The site on Acinetobacter DOPA 4,5-dioxygenase poses a problem of mixed chemistry. Along a largely helical surface, hydrophobic side chains lie close to lysine, glutamate and asparagine, so a binder must cover nonpolar patches while compensating the polar groups it shields from water.

The target sequence is: MDHRPDKLFLIYHLHFFFDLEETEYVHKIHEKVTNQISHLAKIFPLLLRPAGPLPKPMFMLEFSKDVMSEIILFFKQYEENYSILIHPELANEVLAHTDHSIWMGKRIPLRLEYLT

The starting antibody Fv is: VH: EVQLLESGGGLVQPGGSLRLSCAASGFTLSNYTMSWVRQAPGKGLEWVSSILRILDLTYYADSVKGRFTISRDNSKNTLYLQMNSLRAEDTAVYYCAREQQPPGTNGRYMGVWGQGTTVTVSS VL: QAVLTQPASLSASPGASASLTCTLRSGIDVELSSIYWYQQKPGSPPQYLLRYLTDSNKQQGSGVPSRFSGSKDASANAGILLISGLQSEDEADYYCMILHRGLPVFGGGTKLTVL

Here is the predicted structure of the unmutated complex.
Amino acid sequence: MDHRPDKLFLIYHLHFFFDLEETEYVHKIHEKVTNQISHLAKIFPLLLRPAGPLPKPMFMLEFSKDVMSEIILFFKQYEENYSILIHPELANEVLAHTDHSIWMGKRIPLRLEYLT
Amino acid sequence: EVQLLESGGGLVQPGGSLRLSCAASGFTLSNYTMSWVRQAPGKGLEWVSSILRILDLTYYADSVKGRFTISRDNSKNTLYLQMNSLRAEDTAVYYCAREQQPPGTNGRYMGVWGQGTTVTVSS
Amino acid sequence: QAVLTQPASLSASPGASASLTCTLRSGIDVELSSIYWYQQKPGSPPQYLLRYLTDSNKQQGSGVPSRFSGSKDASANAGILLISGLQSEDEADYYCMILHRGLPVFGGGTKLTVL
């Protein structure tokens, strides 16, 4: 079995954070995401509460490293208005959410204590 | 003081090549998304290419894809546009532009522009 | 069909208001698009003016007077740049821009003349 280091970063998550007051508008964004890039990613429903390390409402995508460039390009239109976290799926979740993460838009504090 | 200075424009025949340079000062170029935007004589603005802060991902307008290559040399704090297989419709003033992102903000607009360099493609 | 359409020219009197439109192609919803506006005077590079998404989500460029503002006309699928209290220095070319599929696209520009 060939286990190269770059194969360990095969699956990524994207978290699109928003405020509850924006929920109806973000539903429209989520519909656009679903209609335009569901062939690139698995798209999860809005979650309207904090969950584990995630401090705010969000929706999530799961996608292969191979489509990273396309995902980043699509979400670039939202980075001036929203905070977006992209991280690999790793066993070391602290590293996944810190050293190996990418932020689009304004960085927000994560609840990292929920990962230890 | 933040500044951008383009150079390398000139007269070239169709099918020729040029490399444009954009020297950056007052900021670290690799921390920013950088773009080339051109303007043909008497015409409007046309986005040409960008290199993102994120992963140095590069993107191109369909009109130049396959002929132009955006790059940067972080040791020289300089952005480049390699233009090959030039055509008459590539004649324009070429601006480099920095995406503005003040610390702690979400501001993402082309806020710093150079004065431009003129490329003329003519036989 | 062009992604963004702007009228080629517009005239207005000093002290009046000018309303510059930027119409998005059918199939692109203006309500979901940030509309960016740039001003360009002859012989100069463009300068960023402002961005408008909603009344609660907008940004004025540094040093841009408050008499410049953005809005939208959803029934026309258009972004709007409003310039009130027109001054002679507002005579310029004005470009709108959106991110279309993540990529910058400019309108053709409107030449504003202040008579």

All structures and effects on binding here come from prediction, not measurement. H: and L: mark the binder's heavy and light chains, and target residues have no prefix. Numbering runs sequentially along each chain rather than following an antibody scheme.

The first step, L:G102I in CDR-L3, is expected to reduce affinity sharply. The glycine only grazes L73 and K76, and with isoleucine there the complex cannot be modelled reliably. A branched side chain probably lacks room so close to the helix. The starting design remains the parent, the best design so far, on which each step builds.

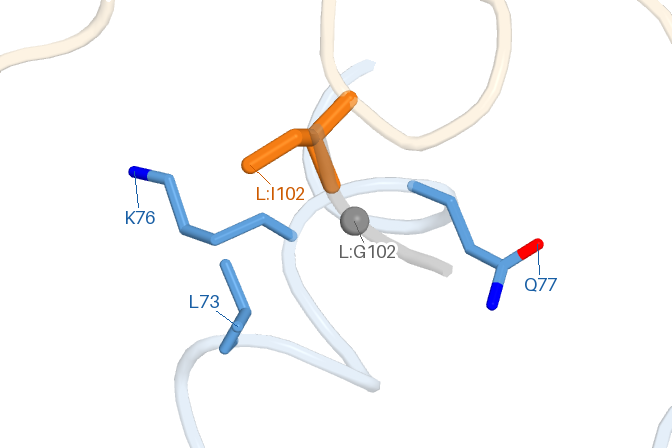
L:G102I is shown with the old residue in gray, the new one in orange, and target residues L73, K76 and Q77 in blue. The close-ups each come from a single predicted structure, whose polar contacts are dashed; the discussion ignores those that don't recur across predictions.

H:G107V, in CDR-H3, is expected to enhance affinity and is carried forward. Both residues merely brush E80, while H:I54 loses its packing against I102, and L:Y36 and L:R51 lose theirs against E80. These contacts do not explain the gain, though valine may help by limiting the loop's flexibility.

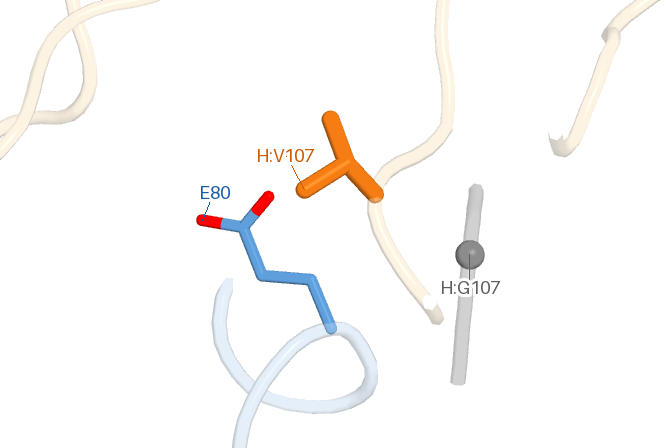
H:G107V is shown beside target residue E80.

Combining H:N106I in CDR-H3 with L:G102I is expected to reduce affinity greatly. In the parent, H:N106 rests against E80 and L:G102 skims L73, F74 and Q77, whereas the variant has no dependable placement. Since L:G102I was already damaging alone, this step says little about H:N106I.

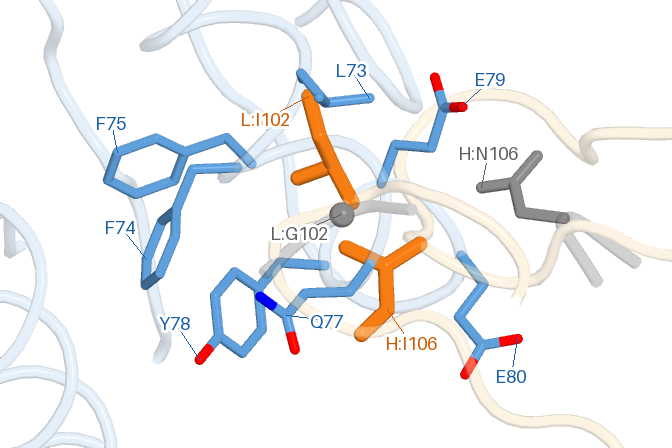
H:N106I and L:G102I are laid onto the parent's pose, near target residues including L73, F74, Q77 and E80.

With H:Y59F in CDR-H2, a reduction in affinity is expected. The tyrosine lies against S69 and L73 and hydrogen-bonds to the S69 backbone. Phenylalanine, lacking the hydroxyl, keeps only the L73 contact, and the salt bridge from L:R51 to E80 also disappears. The hydroxyl seems to fix the ring's position on the helix, and the parent keeps it.

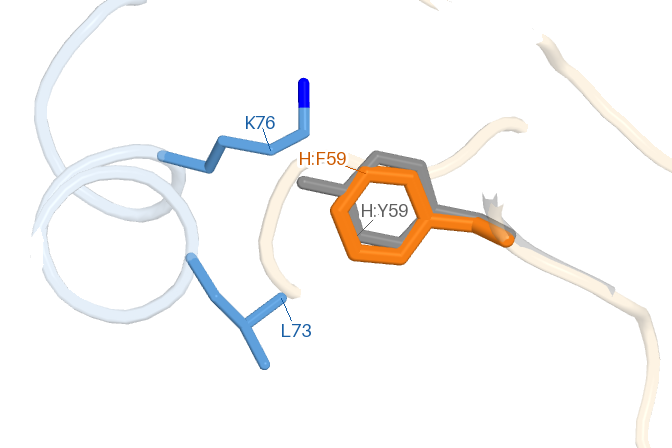
H:Y59F is shown near target residues L73 and K76, with the parent laid onto the new pose.

In the same loop, H:L57Y is expected to enhance affinity greatly. Leucine covers S69 and I72, and tyrosine keeps both while reaching M68. The broader ring plausibly covers more of this partly hydrophobic stretch of helix, and methionine is a good partner for aromatic side chains. This variant becomes the parent.

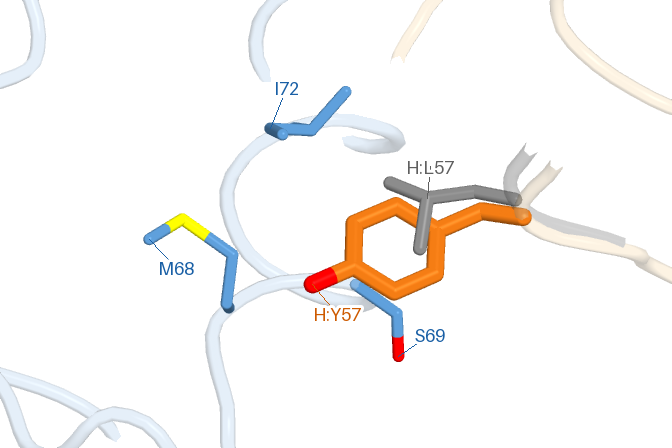
H:L57Y is shown with target residues M68, S69 and I72.

A large reduction in affinity is expected from L:L53S in CDR-L2. The leucine makes only glancing contact with Y25 and N81, as the serine does with E80 and N81. Elsewhere, H:N106 even gains packing against G105 and a hydrogen bond to the K106 backbone. The contacts leave the loss unexplained, although the leucine may support the shape of its own loop.

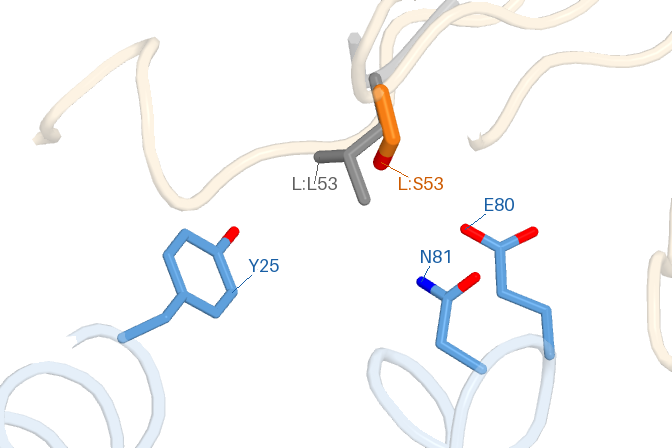
L:L53S is shown among target residues Y25, E80 and N81.

Back in CDR-H3, H:V107E is expected to reduce affinity. Valine's light touch on E80 gives way to no persistent contact, and L:R51 loses its hydrogen bond to N81. A carboxylate is probably unwelcome near the acidic E79 and E80, so valine stays.

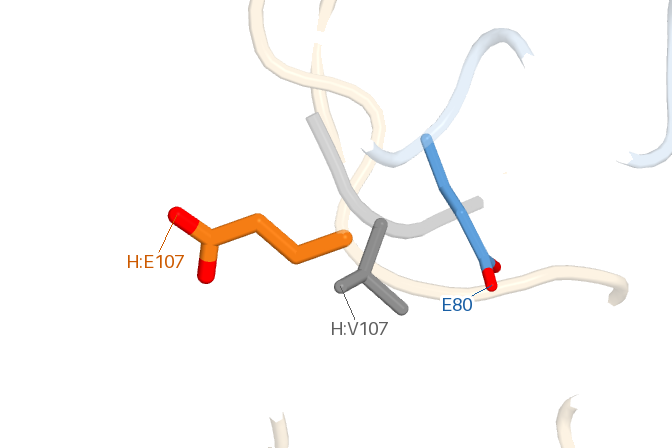
H:V107E is shown next to target residue E80.

H:E99L, also in CDR-H3, is expected to reduce affinity severely. The glutamate forms a salt bridge with K76, despite lying near the like-charged E79, and the leucine variant finds no convincing binding position. Leaving the lysine without this partner appears to cost more than any relief of repulsion returns.

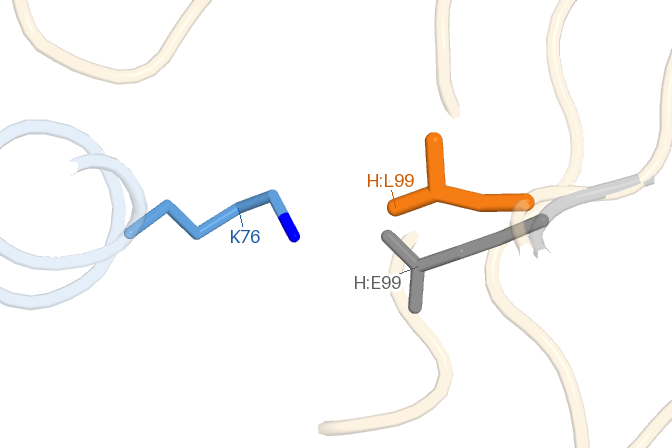
H:E99L is laid onto the parent's pose beside target residue K76.

Together, H:Y57L and the CDR-L3 mutation L:R101G are expected to leave affinity about the same. Leucine keeps S69 and I72 but gives up M68, and H:I54 loses contact with I72. The arginine's packing against Q36 is replaced by faint glycine contacts with L73, F74 and Q77. Given tyrosine's earlier advantage, L:R101G may be offsetting a loss, but it is not tested alone. Neither mutation is kept.

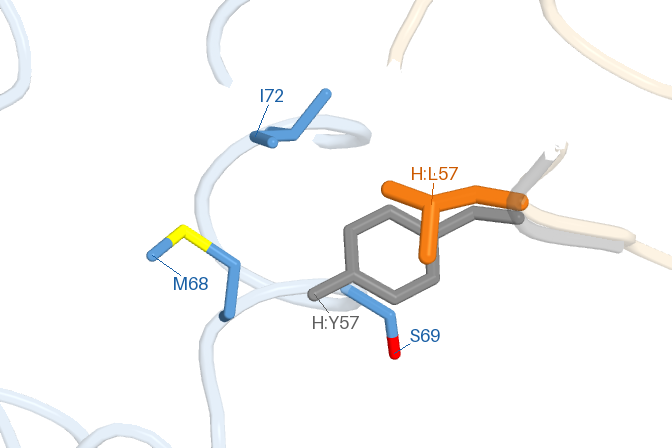
H:Y57L is shown against target residues M68, S69 and I72.

Pairing H:V107R with L:G102D is expected to reduce affinity steeply. The parent's valine just reaches E80 and its glycine grazes L73, F74 and Q77, but the variant cannot be placed with confidence. Aspartate would bring bulk and charge against a largely hydrophobic patch, which fits the earlier sign of crowding at L:G102. The arginine may also contribute.

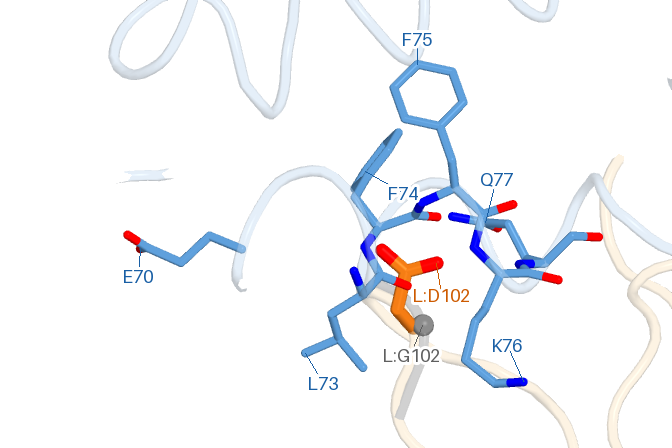
L:G102D is laid onto the parent's pose, facing target residues including L73, F74 and Q77.

No appreciable change in affinity is expected from H:L52I in CDR-H2. Either isomer leans on K76, presumably along the hydrocarbon part of the lysine, which seems to accept both shapes. L:R101 gains a hydrogen bond to Q36 without evident benefit, and the parent retains leucine.

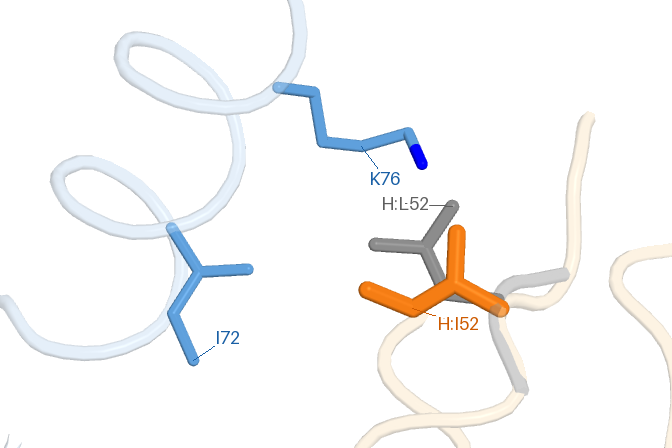
H:L52I is shown with target residues I72 and K76.

H:Y57F with L:R101I is expected to hold affinity roughly level. Phenylalanine covers M68, S69 and I72 just as tyrosine does, while the light-chain position trades Q36 for F74. This suggests that the ring of H:Y57 matters more than its hydroxyl, although the two mutations could be masking each other. The parent is unchanged.

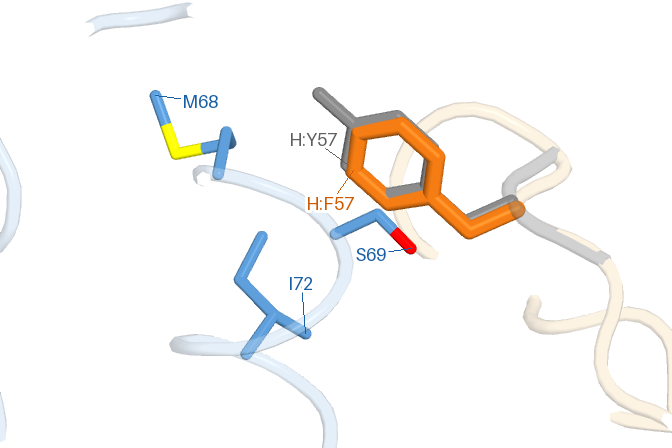
H:Y57F is shown alongside target residues M68, S69 and I72.

In CDR-L2, L:N57W is expected to reduce affinity drastically. The asparagine hydrogen-bonds to N81 in a target loop, and no reliable complex emerges with tryptophan. A bulky indole probably cannot reproduce that pairing of small polar groups, and it may crowd the loop.

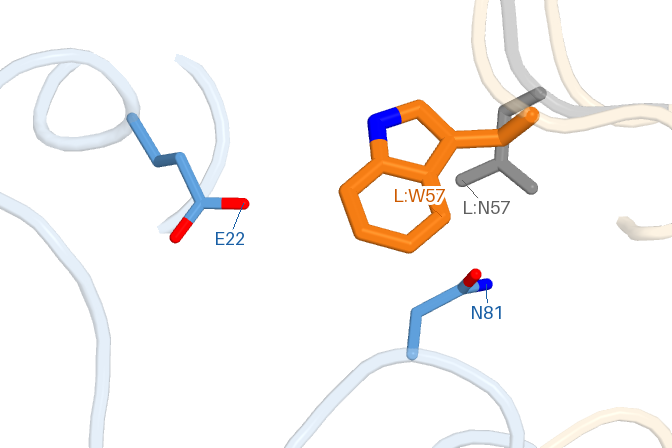
L:N57W is shown with target residues E22 and N81.

The CDR-H2 mutation H:Y59I is expected to reduce affinity by a wide margin. It removes both the hydroxyl that bonds to the S69 backbone and the ring that lies on S69 and L73, and the binding position becomes uncertain. Set beside the milder loss with phenylalanine, this suggests that ring and hydroxyl each contribute.

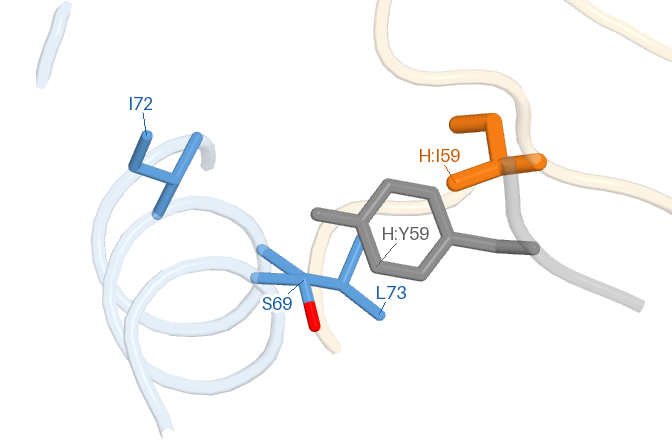
H:Y59I is shown near target residues S69, I72 and L73.

H:T33D in CDR-H1 and H:Q100V in CDR-H3 are together expected to enhance affinity, and both enter the parent. Neither original residue has a lasting target contact, and nor does the new valine. The aspartate forms a salt bridge with K76, though it also lies near E79, and H:R53 now sits close to the like-charged K76. The new bridge is a plausible source of the gain, but this step cannot separate it from an indirect effect of the valine.

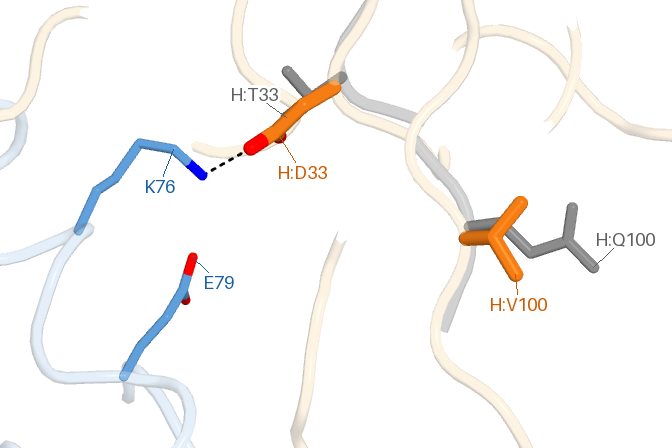
H:T33D and H:Q100V are shown with target residues K76 and E79.

The framework mutation L:R51F is expected to reduce affinity sharply. Arginine forms a salt bridge with E80, and with phenylalanine the modelled binder has no settled position. The likely problem is that a nonpolar ring leaves this glutamate without its countercharge.

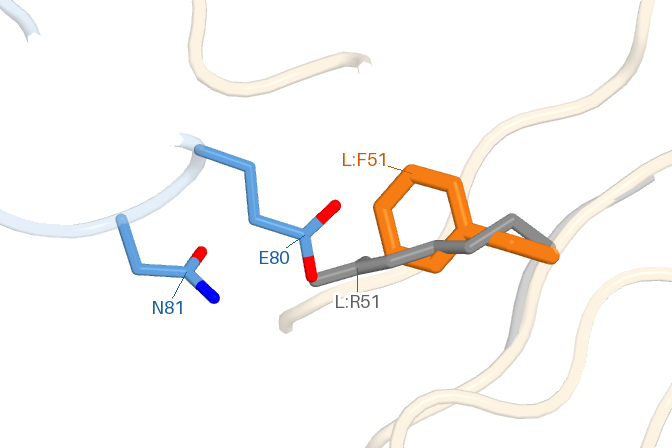
L:R51F is laid onto the parent's pose near target residues E80 and N81.

H:R53S, in CDR-H2, is expected to reduce affinity and is not kept. The arginine bridges to E79 while lying near K76, whereas serine makes no sustained contact. H:I54 also loses M104 and H:R108 comes close to the like-charged K76, although H:E99 is no longer close to E79. On balance, the arginine's salt bridge seems worth the repulsion that accompanies it.

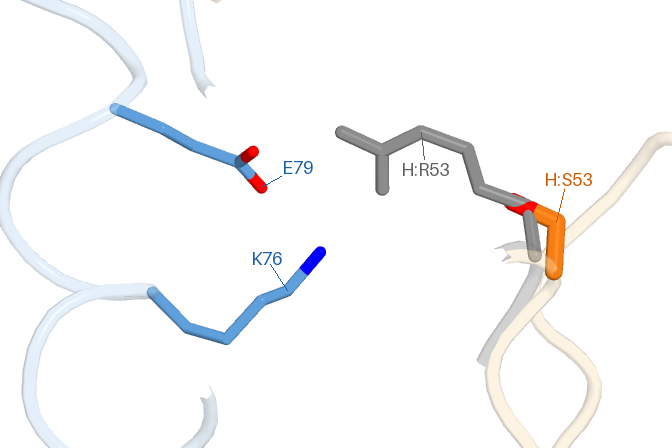
H:R53S is shown beside target residues K76 and E79.

The best design overall carries H:T33D, H:L57Y, H:Q100V and H:G107V, with the light chain unchanged. Together these mutations are expected to enhance affinity greatly over the start, and the interface is predicted with confidence.

Its sequence is: VH: EVQLLESGGGLVQPGGSLRLSCAASGFTLSNYDMSWVRQAPGKGLEWVSSILRILDYTYYADSVKGRFTISRDNSKNTLYLQMNSLRAEDTAVYYCAREVQPPGTNVRYMGVWGQGTTVTVSS VL: QAVLTQPASLSASPGASASLTCTLRSGIDVELSSIYWYQQKPGSPPQYLLRYLTDSNKQQGSGVPSRFSGSKDASANAGILLISGLQSEDEADYYCMILHRGLPVFGGGTKLTVL

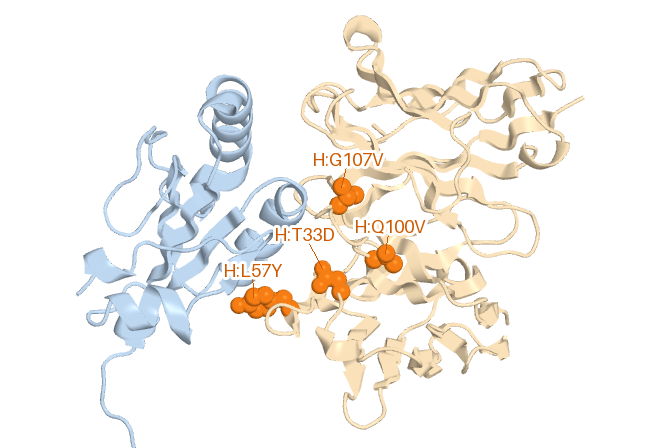
The whole final complex is shown with the target in pale blue, the binder in pale orange, and side chains that differ from the start as orange spheres.

On the hydrophobic part of this target, the predictions favor aromatic and aliphatic side chains from CDR-H2. The ring of H:Y57 spans M68, S69 and I72, while H:Y59 appears to need its hydroxyl as well as its ring. Leucine or isoleucine serves at H:52. H:I54 and H:L55 cover the strand around I102, though neither is varied here.

On the polar part, they favor complementary charges and small hydrogen-bonding groups: acid near K76, H:R53 against E79, L:R51 against E80 and L:N57 against N81. The salt bridge to K76 comes from H:E99 in earlier parents and from H:D33, introduced alongside H:V100, in the best design.

Positions with little contact also matter to predicted affinity, which is best served by valine at H:107, leucine at L:53 and glycine at L:102. The changes to avoid are added bulk at L:102, an acid at H:107, and hydrophobic replacements for the polar partners of K76, E80 and N81.